User: What surface does this antibody Fv cover on its target, a bacterial 4a-hydroxytetrahydrobiopterin dehydratase?

Target: MEPWQETKNGLVKVFKLRNFLKAIDFVNDVAKIAEAQKHHPDILLHSYNQVKITSITHEEGEITCKDYDLAKEIDLLLQK

Starting Fv: VH: EVKLLESGPGLVQPSQTLSLTCTVSGFDISRKYMSWVRQPPGKGLEWIAAIDKSGTTYYNSALKSRLSINRDTSKSQVFLKMNSLQTEDTAIYFCTRGADSTSLSYWGPGTMVTVSS VL: DIQMTQSPPSLSASLGDKVTITCQASQDIKSFLAWYQQKPGKAPRQLIRYATFLRLGTPSRFSGSGSGRDFSFSISNVASEDIASYYCLQGYDLFTFGAGTKLEIK

Structure prediction before any mutation:
């Protein structure tokens, strides 16, 4: 259970899902959050069941409160 | 590389007007929130003024009547003017930058201003 | 105006201790709170923003928590390089710093 990391390329977290189909479901859930907030991360599904989310505010060239809001909502997807 | 550098007069007399300049490089000041923060010797940090991306200015309410913040985006400079200086205005003055209005992420090294007869 | 009450004003710790600093806002500021470290003669360095997110280069022994009105900042395994003053900053409505906490190593 790893916290979000600030990097030169944005706010980053890798999520490991149970299997490939669950990773796809997670990607679709992230997409719904992104559309609702009108703020979209980079999403990379790799290594079968791993989803790397990278969020940065491109118009500002850095991490802003939009990225933190997105990150908090994404973390809630896995709290049950 | 983001850099901020303050410059000012060092020593000024009471009742005079302080003029400070922050010269920046590595970013476009028209796209960022720029602020001034001061710190009297041995005391805490006090935010005093900001200018947002649209050029709208904001001031610490206790100091608002004496302050003016401006910028020259073509020269990558932000200015602070403070009228009617008093000895209590002696402080290190820092220029800072944020990506939005919620935090102060990049700081210059500060410039010392001493208000003394 | 939003007031920030920071406690304690000073702390004395031994190497390896865990220390905690708190800030309380006079109103709900959601998560718009940052934590700064300032070493003598230096500009402040932002360690944490948006209450809990460590800035790039902030060691993992630093942490922040809280939302609304009550916020905490902790250093686990305090090291000699942690000798500094620490400040919270609300960024919900303009900016207000807490009064600061001076950390000393005994």
């Amino acid at each position: 259970m790893e916290p979000w990391q600030e990097t030169k390329n944005g706010l980053v977290k890798v999520f490991k899902l149970r299997n490939f189909l669950k990773a796809i479901d997670f990607v679709n859930d992230v997409a719904k959050i992104a559309e609702a907030q009108k703020h979209h991360p980079d999403i990379l599904l790799h290594s079968y069941n791993q989803v790397k989310i990278t969020s940065i505010t491109h118009e500002e060239g850095e991490i802003t409160c939009k990225d933190y809001d997105l990150a908090k909502e994404i973390d809630l997807l896995l709290q049950k | 590389e983001v850099k901020l550098l303050e410059s000012g007069p060092g020593l000024v007399q009471p009742s005079q007007t302080l003029s400070l300049t922050c010269t920046v490089s590595g970013f476009d000041i028209s796209r960022k929130y720029m602020s001034w923060v001061r710190q009297p010797p041995g005391k805490g940090l006090e935010w005093i003024a900001a200018i947002d991306k649209s050029g709208t200015t904001y001031y610490n309410s206790a100091l608002k009547s004496r302050l003016s913040i401006n910028r020259d985006t073509s020269k990558s400079q932000v200015f602070l003017k403070m009228n009617s200086l008093q000895t209590e205005d002696t402080a290190i003055y820092f220029c800072t930058r944020g990506a939005d209005s919620t935090s102060l992420s990049y700081w210059g090294p500060g410039t010392m201003v001493t208000v003394s007869s | 105006d939003i007031q920030m009450t920071q406690s304690p004003p000073s702390l004395s710790a031994s190497l390896g201790d865990k220390v905690t600093i708190t800030c309380q806002a006079s109103q709900d500021i959601k998560s718009f709170l940052a934590w700064y470290q300032q070493k003598p003669g230096k500009a402040p360095r932002q360690l944490i923003r948006y209450a809990t997110f460590l800035r790039l280069g902030t060691p993992s022994r630093f942490s922040g928590s809280g939302s609304g009105r009550d916020f905490s900042f902790s250093i686990s395994n305090v090291a000699s390089e942690d000798i500094a003053s620490y400040y919270c900053l609300q960024g919900y409505d303009l900016f207000t710093f807490g009064a600061g906490t001076k950390l000393e190593i005994k």

Model: It covers an acidic stretch around target E59, E60 and E62, a helix bearing C65, Y68, D69 and K72, and nearby W4, E6 and L11. All structures and outcomes here are computed, and no affinity is measured. Binder residues are marked VH or VL and numbered sequentially along each chain; unmarked residues are the target's.

User: VH R97 forms a salt bridge with E62, which VH Y106 only grazes. What do VH R97→Y and Y106→W do?

Model: The mutant ranks worse than the start and has no reliable pose. Removing a positive partner for E62 may hurt, but the mutations can't be separated.

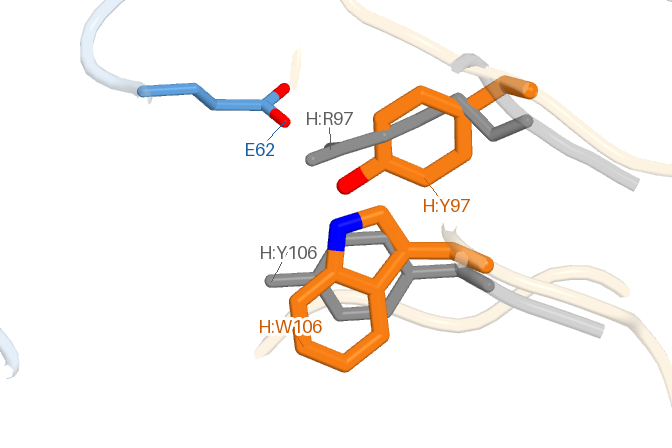
VH R97→Y and Y106→W near E62, with old side chains gray, new ones orange and target residues blue. Only one of the repeated predictions is pictured each time, with dashes for its possible hydrogen bonds; the text counts only contacts that most of the models share.

User: What about VH R31→L with VL L54→E? The arginine hydrogen-bonds to the E59 backbone, and the leucine brushes E6.

Model: Predicted binding is weaker, and the pose is uncertain. A leucine side chain can't donate a hydrogen bond, and glutamate might repel E6, so either could contribute.

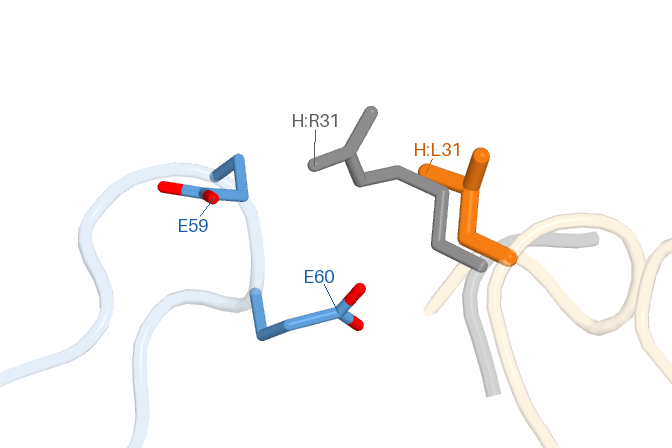
VH R31→L beside E59 and E60.

User: VL Y50 lies against Y68 and K72 and hydrogen-bonds to D69, while VL F53 rests on W4, L11, Y68 and A71. How do VL Y50→L and F53→W fare with VH Y106→W?

Model: This mutant ranks worse, with no dependable placement. Tryptophan might crowd the hydrophobic patch, though that is conjecture.

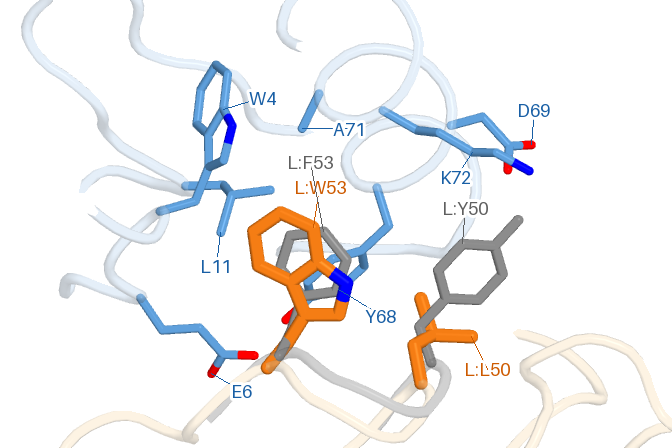
VL F53→W and Y50→L among W4, L11, Y68, D69 and K72.

User: VH D28 has no lasting target contact. Does VH D28→S matter?

Model: Predicted binding is about the same. Serine makes no steady contact either, so the starting design stays.

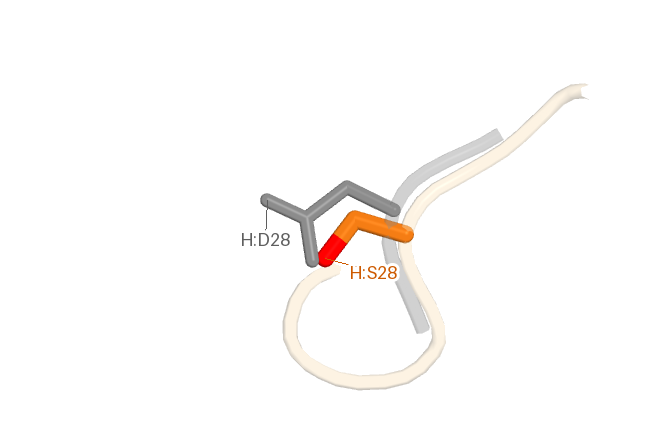
VH D28→S, with no target residue close enough to draw.

User: And VH A99→Y with VL T52→E and F53→Y? The alanine rests on E62, the threonine skims K72, and the phenylalanine covers that hydrophobic patch.

Model: The combination is predicted to bind more weakly. Its pose is too uncertain to show whether added bulk, charge or polarity is responsible.

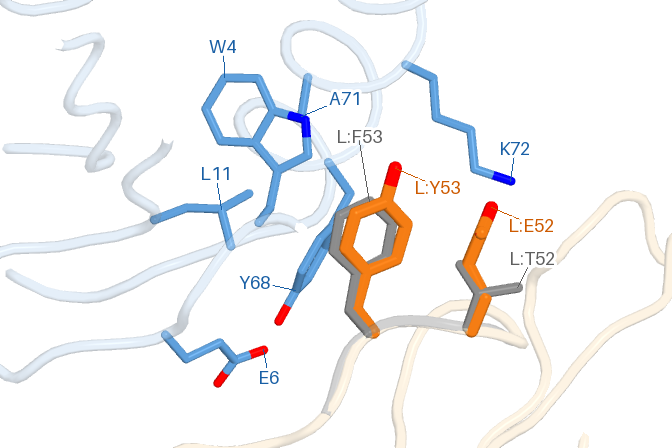
VL F53→Y and T52→E near W4, L11, Y68 and K72, with the mutant laid onto the earlier design's pose.

User: VH K32 pairs with E60 and E62, and VL S31 hydrogen-bonds to K72. Framework residue VL R49 pairs with E6 and both packs against and hydrogen-bonds to I63 and Y68. What follows from VH K32→N with VL S31→I and R49→I?

Model: They rank worse, and no trustworthy pose emerges. Removing positive charge opposite an acidic surface is a plausible cause.

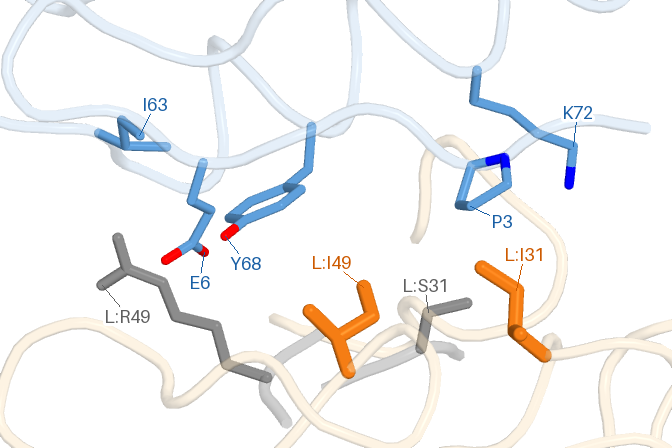
VL R49→I and S31→I near E6, I63, Y68 and K72.

User: How about VH A99→P with VL F32→R? The alanine sits against E62, and the phenylalanine hardly reaches C65.

Model: Predicted binding is far stronger, making this the best design so far. Proline keeps the E62 packing and may stiffen CDR-H3, while VL R32 forms a salt bridge with D69. VH R31 also gains a bridge to E60 and VH T102 meets C65, though VL L56 leaves T7. Both mutations carry forward, with their separate contributions unknown.

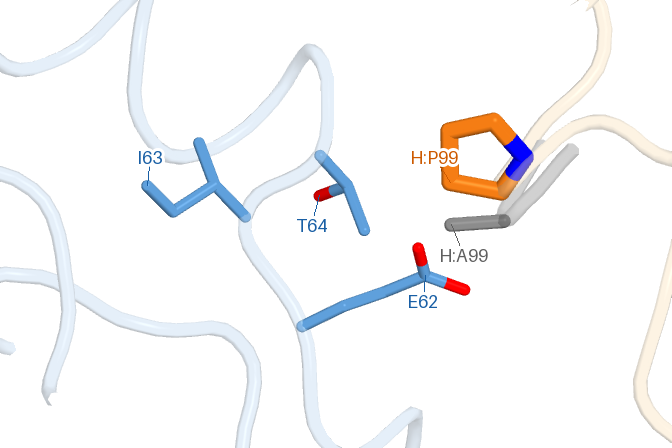
VH A99→P beside E62, I63 and T64.

User: VL L54 only brushes E6. What does VL L54→F do?

Model: It ranks worse than the best design so far. The ring scarcely touches E6 either, and VL R49 picks up a salt bridge there, so the contacts don't explain the drop.

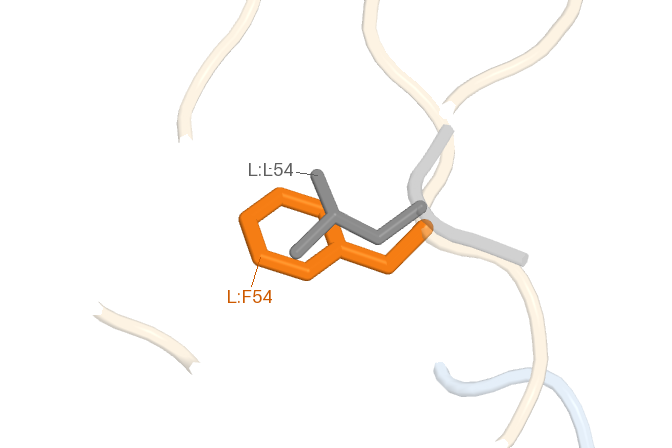
VL L54→F, with no target residue near enough to draw.

User: VH S54 has no steady contact, VH P99 packs against E62, and VL R55 pairs with E6. What about VH S54→D and P99→A with VL R55→S?

Model: The mutant is predicted to bind far more weakly. Alanine still meets E62 and aspartate finds no partner, while serine gives up the E6 bridge. Lost attraction and a looser loop could both matter.

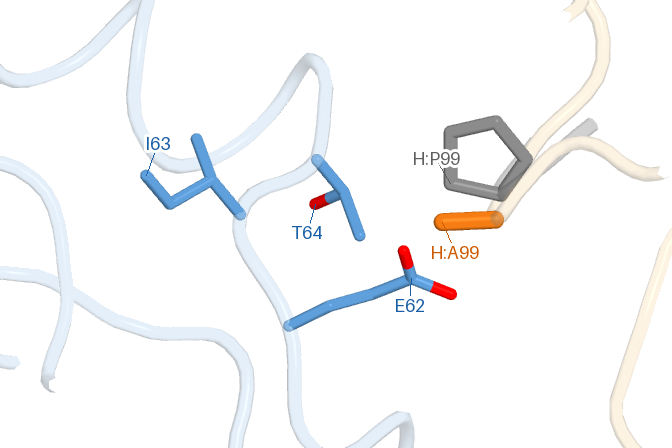
VH P99→A next to E62, I63 and T64.

User: And VH K32→Y, S54→Y and P99→A? The lysine bridges to E60 and E62 and hydrogen-bonds to the E60 backbone.

Model: These rank far worse. VH Y32 keeps the backbone bond but can't form salt bridges, VH Y54 has no steady contact, and VH A99 stays on E62. The bridges from VH R31 to E60 and VL R32 to D69 also vanish, suggesting a wider loss of charge pairing.

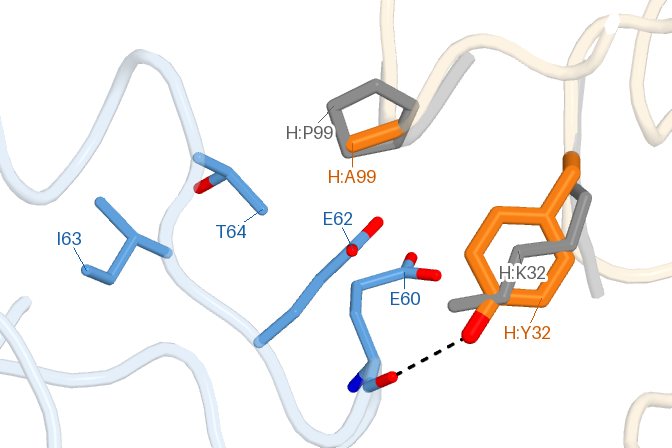
VH P99→A and K32→Y around E60, E62, I63 and T64.

User: VH T102 rests on C65, and VL L56 now just skirts E6 and K8. How do VH T102→Q and VL L56→V fare?

Model: Predicted binding is far weaker. Yet glutamine still packs against C65, valine rests on E6 and T7, and VL R49 gains a bridge to E6. The contacts offer no clear explanation.

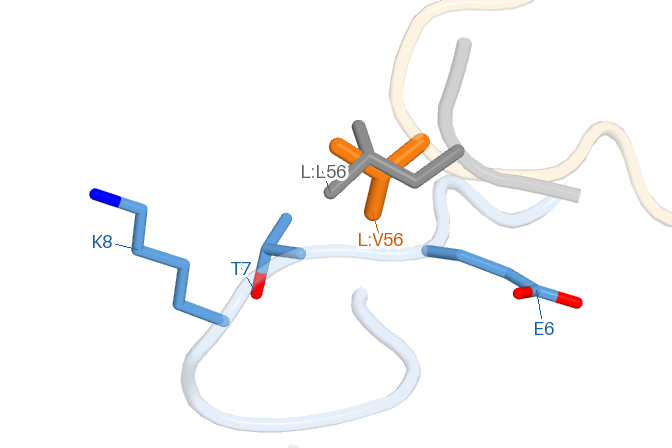
VL L56→V alongside E6, T7 and K8.

User: VL Y50 currently lies against Y68 and hydrogen-bonds to D69. What happens with VL Y50→G?

Model: It ranks far better and becomes the best design so far. The glycine backbone hydrogen-bonds to K72, VL S31 packs against K72, VL R32 reaches C65, and VL R49 bridges to E6. Removing the ring probably lets the loops settle against the helix, which the bulkier leucine in the earlier combination may not allow.

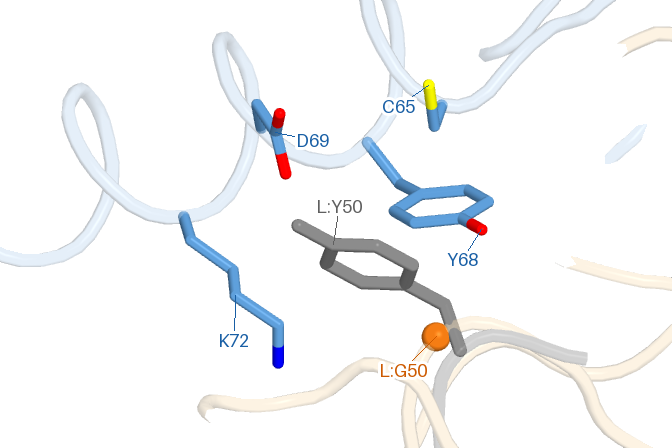
VL Y50→G facing C65, Y68, D69 and K72.

User: VL K30 has no steady contact, VL R49 pairs with E6 and lies against I63 and Y68, and VL L54 grazes E6. What about VL K30→R, R49→V and L54→A?

Model: The mutant is predicted to bind more tightly, so all three join the best design so far. VL R30 adds a salt bridge to D69, valine keeps only the Y68 packing, and alanine still grazes E6. The new bridge may outweigh the lost one, but no mutation is isolated.

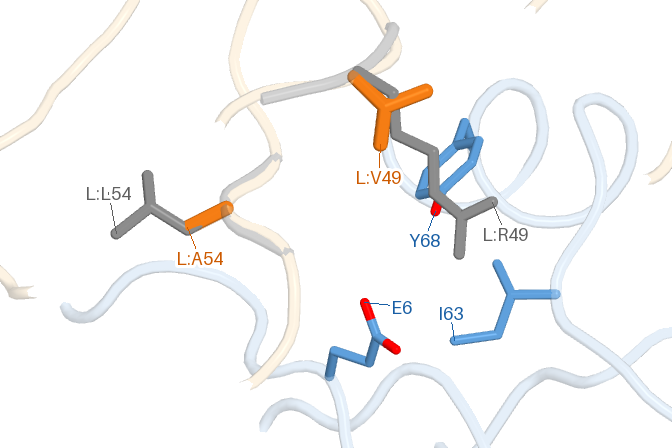
VL R49→V and L54→A near E6, I63 and Y68.

User: VL T52 now hydrogen-bonds to K72. What does VL T52→S change?

Model: The ranking is essentially unchanged, and threonine stays. Serine hardly reaches K72, suggesting that this hydrogen bond contributes little.

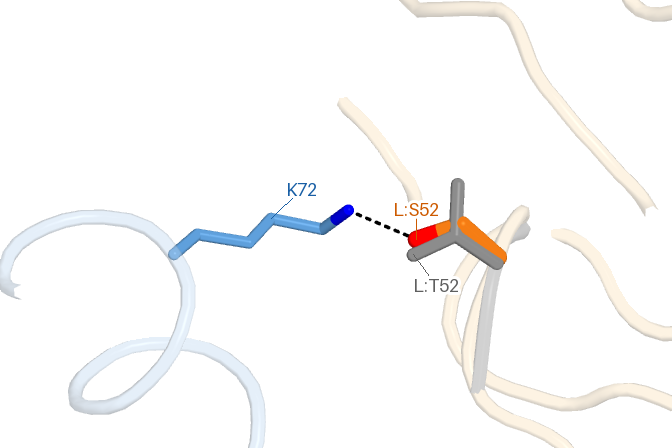
VL T52→S next to K72.

User: VH K53 forms a salt bridge with E60. How does VH K53→V do?

Model: It ranks far worse. Short, uncharged valine makes no steady contact, so the bridge appears important even with other basic residues near E60.

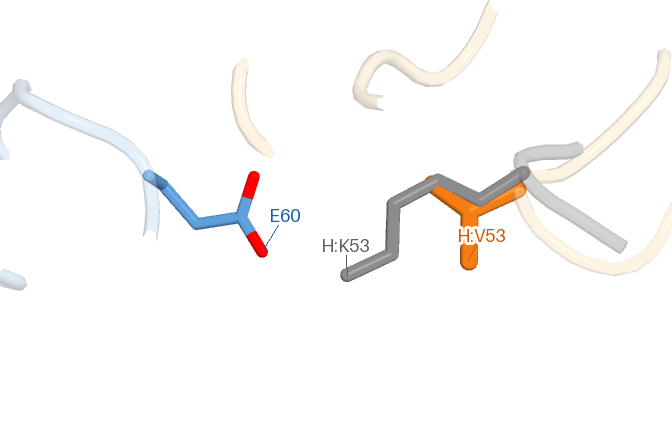
VH K53→V opposite E60.

User: VL R32 packs against C65 and pairs with D69. And VL R32→N?

Model: Predicted binding becomes far weaker. Asparagine holds neither contact, and VL R30 loses its D69 bridge too. The arginine's reach and charge seem to anchor CDR-L1.

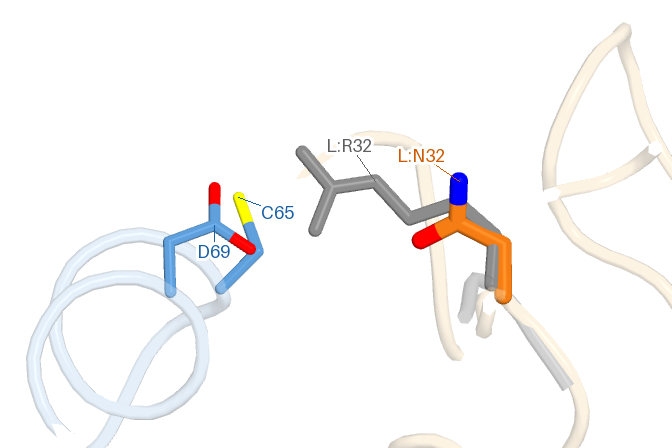
VL R32→N by C65 and D69.

User: What about VH S54→D and P99→A with VL V49→R? The serine has no steady partner, the proline rests on E62, and the valine on Y68.

Model: This mutant ranks far worse. Arginine recovers contacts with E6 and I63 while touching Y68, alanine stays on E62, and aspartate remains unpaired, but VH R31 loses its E60 bridge. Every mutant that undoes the proline falls sharply, which hints at its value, although other mutations always accompany that change.

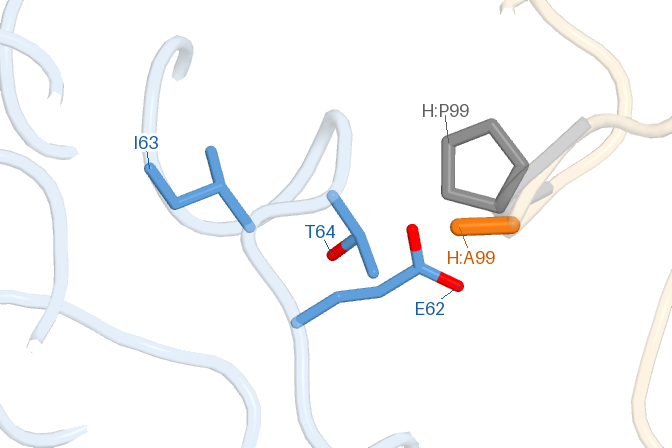
VH P99→A against E62, I63 and T64.

User: Which design is best overall?

Model: It is the one with VH A99→P and VL K30→R, F32→R, R49→V, Y50→G and L54→A. It ranks far better than the start, and its interface is confidently predicted.

Final Fv: VH: EVKLLESGPGLVQPSQTLSLTCTVSGFDISRKYMSWVRQPPGKGLEWIAAIDKSGTTYYNSALKSRLSINRDTSKSQVFLKMNSLQTEDTAIYFCTRGPDSTSLSYWGPGTMVTVSS VL: DIQMTQSPPSLSASLGDKVTITCQASQDIRSRLAWYQQKPGKAPRQLIVGATFARLGTPSRFSGSGSGRDFSFSISNVASEDIASYYCLQGYDLFTFGAGTKLEIK

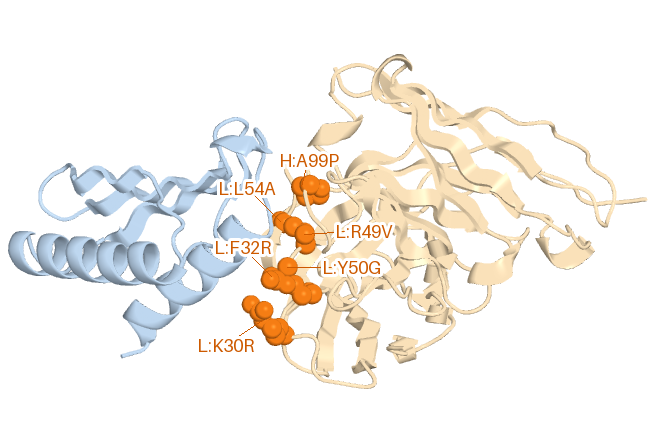
The final complex, with the target pale blue, the binder pale orange and side chains that differ from the start as orange spheres.

User: So what does this target want from a binder?

Model: The predictions favor long, positive side chains facing its acidic residues: VH R31, K32 and K53 around E60, VH K32 and R97 at E62, VL R30 and R32 at D69, and VL R55 at E6. Single mutations support VH K53 and VL R32 most directly.

They also favor glycine at VL 50, apparently for a close approach to the helix, and probably proline at VH 99. VL F53 covers the hydrophobic patch of W4, L11, Y68 and A71, VL V49 adds packing on Y68, and VH D100 and T102 meet C65, though none is tested alone.

Serine is tolerated at VH 28 and VL 52. The predictions argue against neutralizing the partners of E60 and D69 or placing aromatic rings at VL 50 or 54, and combinations that replace VL F53 with a larger ring also rank worse.